Designing a minibinder against a Comamonas DUF5376 protein

How can a small helical protein cover exposed hydrophobic side chains while also satisfying the acidic loops around them? That was the chemical problem posed by this site on a DUF5376 family protein from Comamonas. All structures and binding effects described here came from computation, not from measurement.

The target sequence: MKLTFTWEKIAGGITPFCESSDQNEDGISLLACLLMDDGGRRYIETLSWIHDGLLRVDSVMRGCLSNSDWDREAWGAKIDGNEVKIYSLHNEYYCELIAVSTFRMALEAWENFIQSAPDMAVKKEISL

The starting design, a 64-residue minibinder: DLEDLIRIIERYMERIEKVYERAEEVRREGSEESRERFKTLINIAIDWMKKLYRYIKRFLEELQ

Computed backbone of the complex, before any changes:
């Protein structure tokens, strides 16, 4: 799987964007949807939420928690043992599974990207 | 500026149109499972429309 992070200019600002090489049968990456789910807030305001997600992943991976459920506005993640279920808050059966290590790498890369200086010439590709 | 707004509108509209076309294909399958998948895809399209609306609203607020 390859994630591509870019910056998109909007009026009066800039917003981060994510695309994935891996899409479901509907042409949608639920991981990309989860990463971009800002709940209507500015992207920089989501950093603490992303960091909390990383802490939850690490707690499960270290065995401090057996599982954790972490959600945003429209998308959620059930972190359980070696796997993460990314799902729609509209229908939890609309979901995809990802290895917990891959999920952690994606969250960390996204956190790093949105903390970096916005630059519309930048295209960050992450192989997972 | 207006060109930046048009670009983000076009990007989101492309995603919305693709999901709508996919939702229509799923609806034609006609099963119970297809009805739930159709509703989910429509809600995903609505979520993206809400994001687009927020960007447009921010643009209009900056004109004032």
């Amino acid at each position: 799987m390859k994630l591509t992070f870019t910056w998109e200019k909007i009026a009066g600002g800039i917003t981060p964007f994510c695309e994935s090489s891996d899409q479901n049968e509907d042409g949608i990456s639920l991981l990309a949807c989860l990463l971009m789910d800002d709940g209507g807030r500015r992207y920089i305001e989501t950093l603490s939420w992303i960091h909390d997600g990383l802490l939850r992943v690490d707690s499960v991976m270290r065995g401090c928690l057996s599982n954790s459920d972490w959600d945003r506005e429209a998308w959620g993640a059930k972190i359980d043992g070696n796997e993460v279920k990314i799902y729609s808050l509209h229908n939890e059966y609309y979901c995809e599974l990802i290895a917990v290590s891959t999920f952690r790498m994606a969250l960390e890369a996204w956190e790093n990207f949105i903390q970096s200086a916005p630059d519309m010439a930048v295209k960050k590709e992450i192989s997972l | 500026d207006l060109e930046d707004l048009i670009r983000i509108i076009e990007r989101y509209m492309e995603r919305i149109e693709k999901v709508y076309e996919r939702a229509e294909e799923v609806r034609r399958e006609g099963s119970e499972e297809s009805r739930e998948r159709f509703k989910t895809l429509i809600n995903i399209a609505i979520d993206w429309m809400k994001k687009l609306y927020r960007y447009i609203k921010r643009f209009l607020e900056e004109l004032q």

The binder met the target with two helices. Every mutation below belongs to the binder, and each variant was compared with its parent, the best design up to that point.

Variant 1. I8N+L41N replaced an isoleucine on the first helix, which lay against the target's E8 and I10, and a leucine on the second, which touched the target's D26. The pair was predicted to impair binding severely, and no reliable binding geometry emerged. Polar amides may have been poor substitutes for these hydrocarbon side chains, although neither mutation was tried alone.

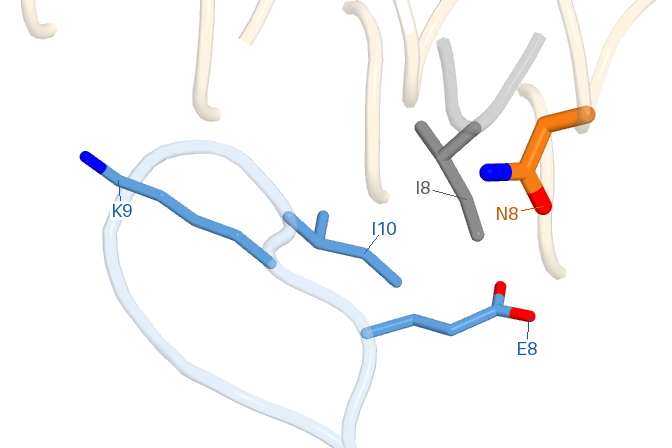
I8N beside the target's E8, K9 and I10, with the old side chain in gray, the new one in orange and target residues in blue. In every panel, a dashed line is a polar contact in that particular model; the text follows the consensus of the predictions, so the two can differ.

Variant 2. Y12V+R15M changed two first-helix residues that rested on F17, in a strand of the target. Relative to the parent, the predicted association was greatly weakened, and the binder's placement became uncertain. Losing an aromatic ring and a guanidinium group together may have left F17 poorly covered.

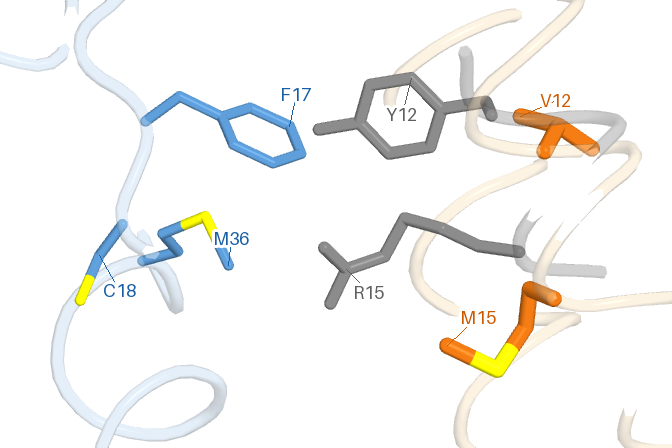
R15M and Y12V, laid onto the parent's pose, near the target's F17, C18 and M36.

Variant 3. R22Q+L41G altered two neighbors of the target's D26: R22 formed a salt bridge with it, and L41 leaned against it. This variant was a weaker predicted hit than the parent and had no dependable docked structure. The lost charge, the lost packing or glycine's low helix propensity could each have contributed.

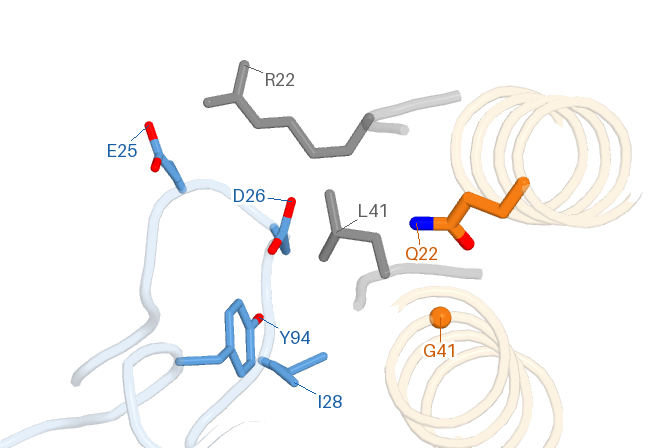
L41G and R22Q with the target's E25, D26, I28 and Y94.

Variant 4. I44W enlarged a second-helix residue nestled among the target's I28, W75 and Y94. When it was modeled, the complex was strongly destabilized and could not be positioned with confidence. The indole was probably too bulky for this hydrophobic pocket.

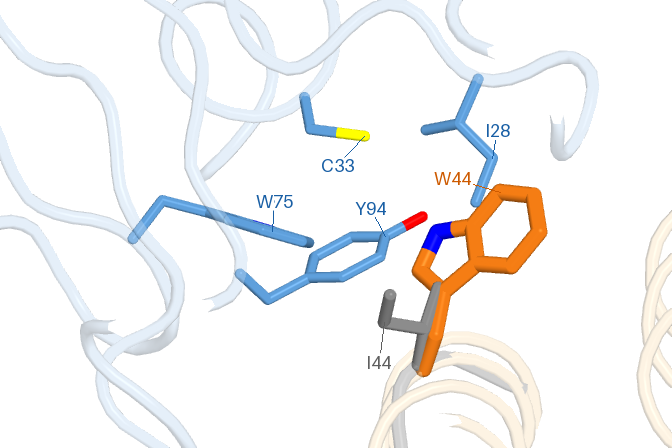
I44W among the target's I28, C33, W75 and Y94.

Variant 5. R54A removed a second-helix arginine that touched the target's G40 and paired with its E73. The computed call was that binding stayed about flat, and the starting design remained the parent. Alanine still reached G40, so the lost salt bridge apparently mattered little, as is common for ion pairs exposed to water.

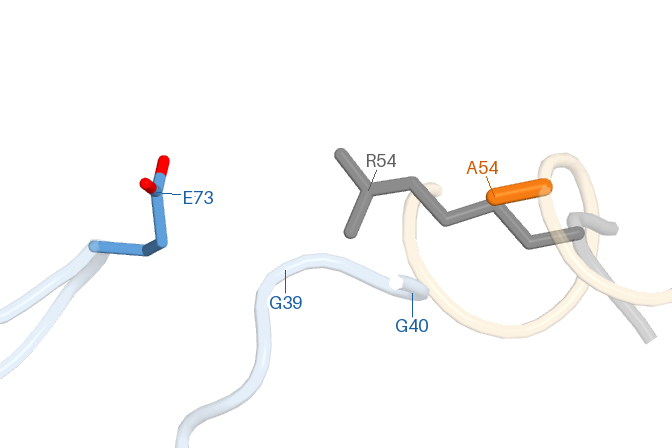
R54A near the target's G39, G40 and E73.

Variant 6. N43G deleted a second-helix side chain that lay against the target's H90. It rendered the binder neither more nor less potent in the prediction, and was not kept. The glycine backbone hydrogen-bonded to H90, perhaps making up for the lost packing.

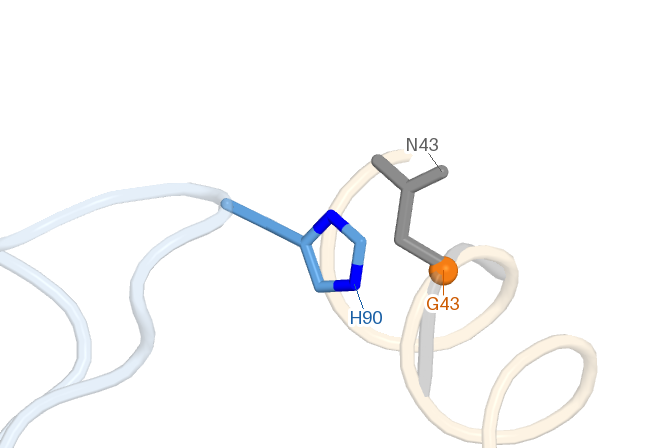
N43G next to the target's H90.

Variant 7. Y55N shortened a second-helix residue that touched the target's I10 and T15 and hydrogen-bonded to the latter. It was predicted to improve binding, and this variant became the parent. N55 retained only the I10 contact, but the binder's R15 now reached the target's M36 and C18 backbone, and its K18 reached the target's G27 backbone. Removing the ring may have let the first helix settle more favorably.

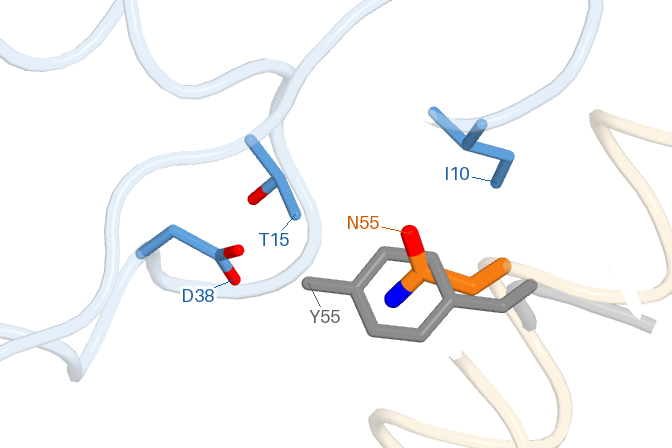
Y55N with the target's I10, T15 and D38.

Variant 8. I44V+N55Y trimmed the isoleucine between the target's I28, W75 and Y94, and restored tyrosine where N55 touched the target's I10. Relative to the parent, the modeled association weakened. V44 kept only W75, while Y55 regained T15 and the binder's R15 lost its recent contacts. An underfilled pocket and the return of the ring were both plausible causes.

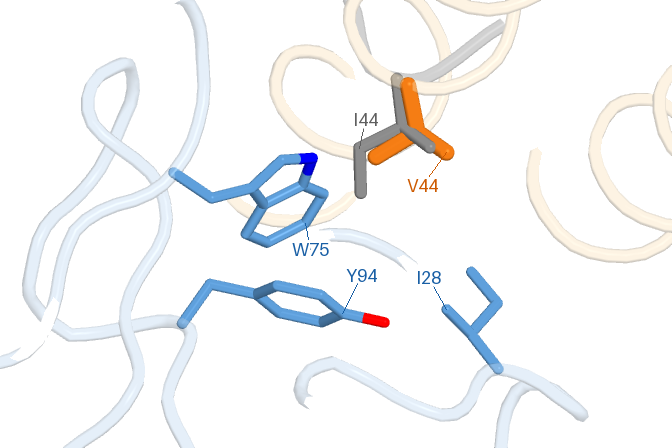
I44V facing the target's I28, W75 and Y94.

Variant 9. R7V+F59L replaced a first-helix arginine paired with the target's E8 and a second-helix phenylalanine lying on its A11. The result was a weaker predicted hit than the parent. V7 made no lasting contact, L59 still touched A11, and the binder's I8 slipped off the target's F17. The cost could have come from the missing salt bridge, the smaller hydrophobic surface or both.

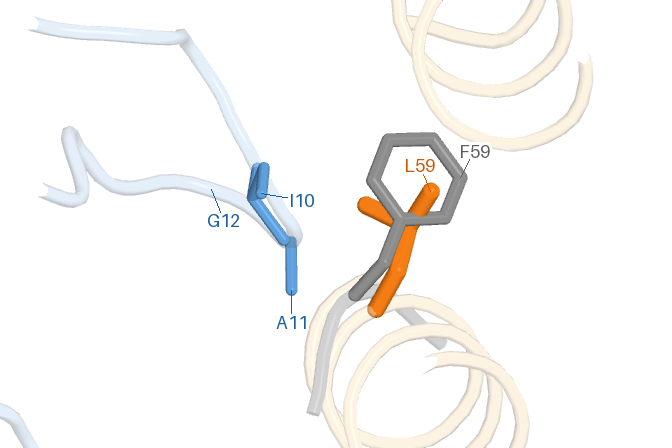
F59L beside the target's I10, A11 and G12.

Variant 10. R37H+E62A changed both ends of the second helix, where R37 formed salt bridges with the target's E25 and D26, and E62 touched its G12. When the pair was modeled, the complex was stabilized, and both mutations joined Y55N in the new parent. H37 hydrogen-bonded to D26, A62 rested on the target's A11, and N55 traded its contact with the target's I10 for a hydrogen bond to T15. Shorter side chains may have seated the helix better, and removing a glutamate may have suited an acidic target, but neither mutation could be credited separately.

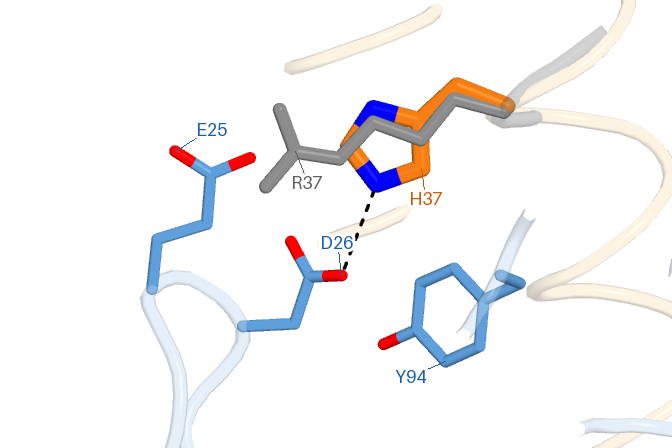
R37H near the target's E25, D26 and Y94.

Variant 11. R58W replaced a second-helix arginine that hydrogen-bonded to the target's G40 backbone and lay against the like-charged R42. Here the call was that predicted binding went down. Tryptophan touched the target's R41 and R42 but lacked the hydrogen bond, and the binder's A62 left the target's A11. Those losses seemingly outweighed any relief from repulsion.

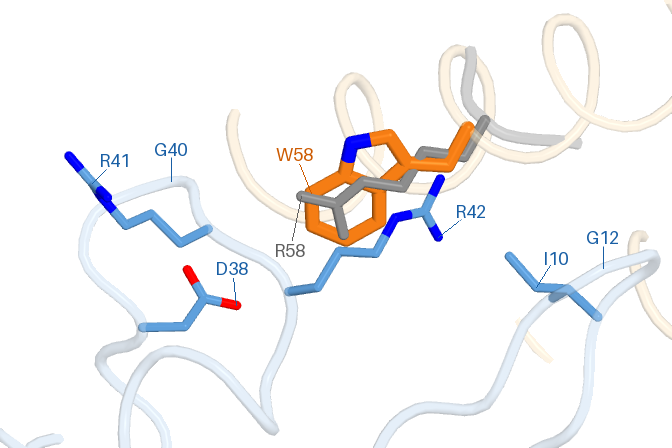
R58W with the target's I10, G12, D38, G40, R41 and R42.

Variant 12. I44Y put a phenol in place of the isoleucine contacting the target's I28, W75 and Y94. It rendered the binder far less potent in the model. Tyrosine reached the target's C33 but lost Y94, and first-helix contacts with the target's T6, E8 and I10 disappeared. As with tryptophan, an oversized ring probably disturbed the fit.

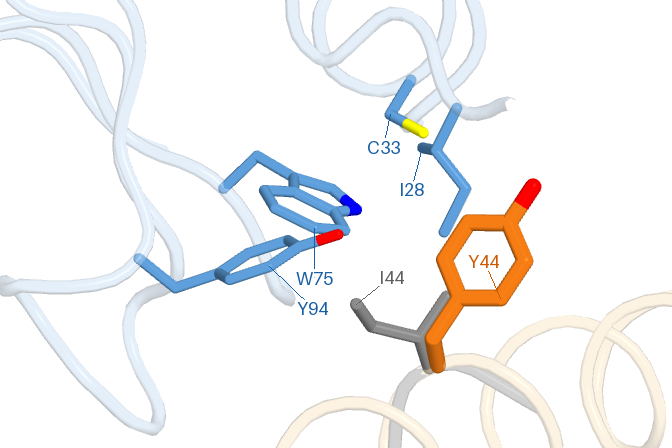
I44Y among the target's I28, C33, W75 and Y94.

Variant 13. R15M+R22Y removed two first-helix arginines: R15 lay on the target's F17 and paired with E19, while R22 paired with its D26. The combination was predicted to impair binding greatly, and no trustworthy arrangement was found. Positive charge facing these carboxylates seemed valuable, though neither position was ever mutated alone.

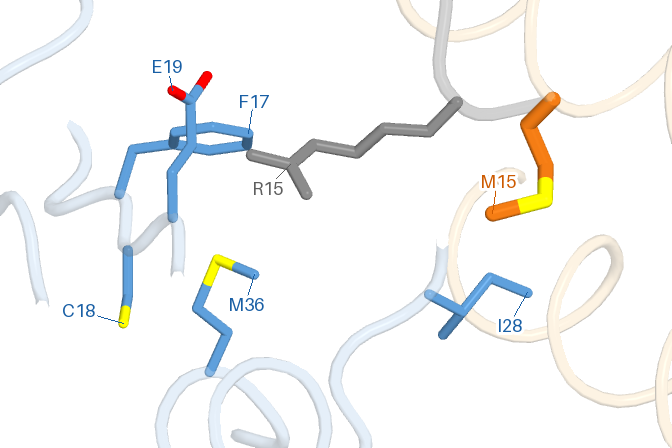
R15M near the target's F17, C18, E19, I28 and M36.

Variant 14. K18L+K51R changed a lysine on each helix. K18 hydrogen-bonded to the target's Q23 and G27 backbone, while K51 bonded to its M36 backbone and paired with D38. Relative to the parent, the computed association was weaker. L18 only grazed the target's D26 and G27, and R51 only grazed M36, D37 and D38. Leucine had no side-chain donor, and arginine may have kept the charge without reproducing lysine's geometry.

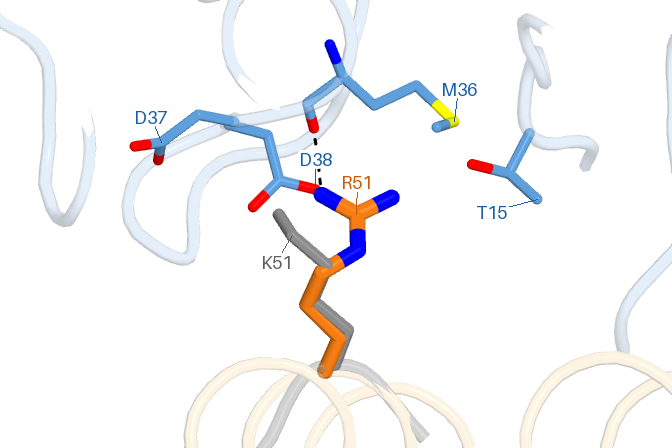
K51R with the target's T15, M36, D37 and D38.

Variant 15. F59Q placed an amide where phenylalanine covered the target's I10 and A11. This gave a much weaker predicted hit than the parent. Glutamine touched both residues and even hydrogen-bonded to the A11 backbone, although N55 lost its bond to the target's T15. The contacts hardly explained so large a drop, but this nonpolar patch may have preferred a hydrophobic cover.

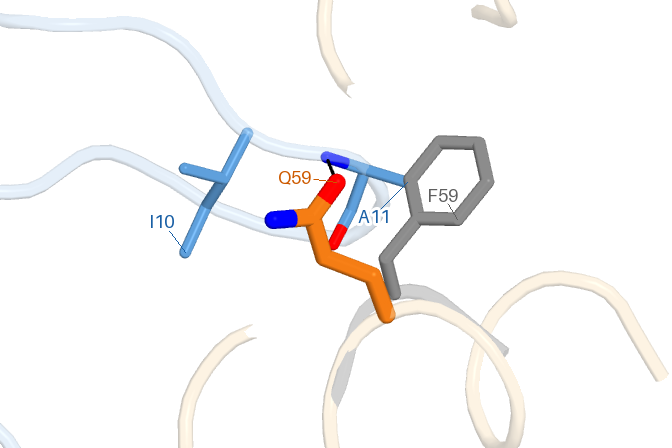
F59Q against the target's I10 and A11.

Variant 16. N43L+K51E replaced the asparagine beside the target's H90 and reversed the charge of the lysine bound to its M36 backbone and D38. When this was modeled, the complex was strongly destabilized. L43 still touched H90, whereas E51 found no steady partner. Because position 43 had tolerated glycine, the charge reversal was the likelier cause, though it was not isolated.

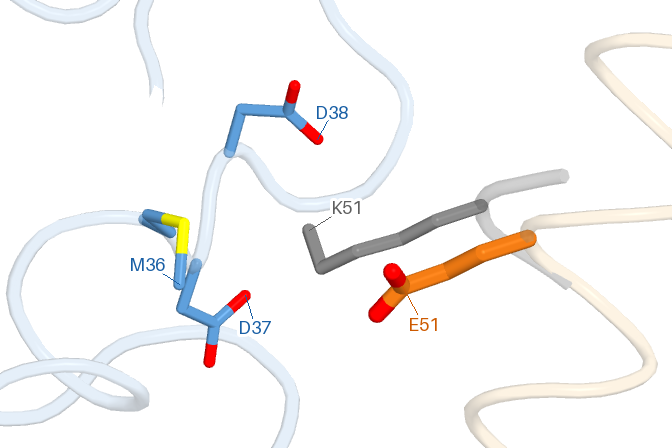
K51E near the target's M36, D37 and D38.

Variant 17. K51E+R54Y again exchanged the lysine paired with the target's D38, along with the arginine that touched its G40 and paired with E73. The call was that predicted binding fell sharply. E51 sat near the target's D37 and D38, Y54 kept only G40, and several first-helix contacts were lost. Since R54A had changed little, repulsion at E51 was the stronger suspect, although tyrosine's bulk could have contributed.

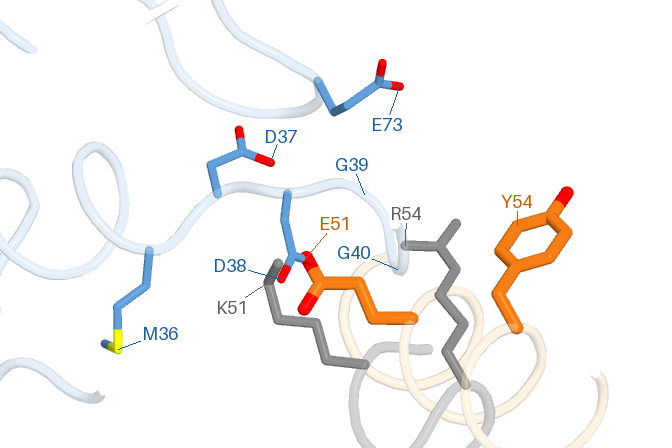
K51E and R54Y with the target's M36, D37, D38, G39, G40 and E73.

The best design overall was variant 10, carrying R37H+Y55N+E62A. Its predicted binding was far better than that of the starting design, and its interface was modeled with confidence.

The final sequence: DLEDLIRIIERYMERIEKVYERAEEVRREGSEESREHFKTLINIAIDWMKKLYRNIKRFLEALQ

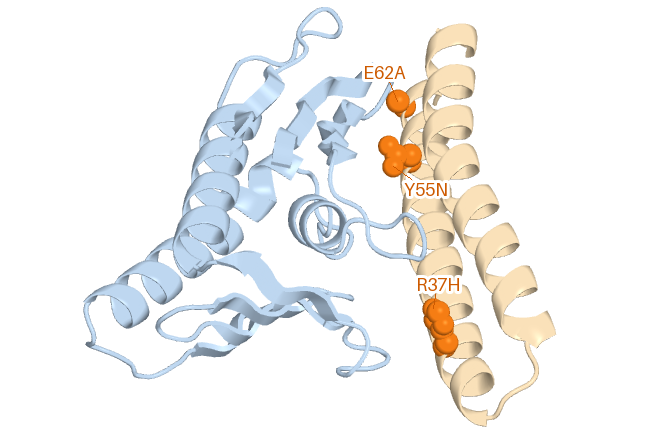
The whole final complex, with the target in pale blue, the binder in pale orange and the side chains that differ from the start as orange spheres.

What did this target want from a binder? The predictions favored a medium-sized aliphatic residue, I44, against the target's I28, W75 and Y94, and the hydrophobic ring of F59 over its I10 and A11. At position 55 they preferred asparagine to tyrosine. On the less direct evidence of paired mutations, they favored I8, Y12 and R15 around the target's F17, L41 beside its D26, and compact H37 and A62 at the ends of the second helix.

Around these positions, the predictions favored basic side chains facing the target's carboxylates and backbone: R58 at G40 and, again judged from pairs, R7 at E8, R15 at E19, K18 at G27, R22 at D26 and K51 at D38. The binder's N43 and R54 side chains appeared dispensable. The changes to avoid, by these predictions, were aromatic bulk at 44, 55 or 58, a polar amide at 59, and most likely a negative charge at 51.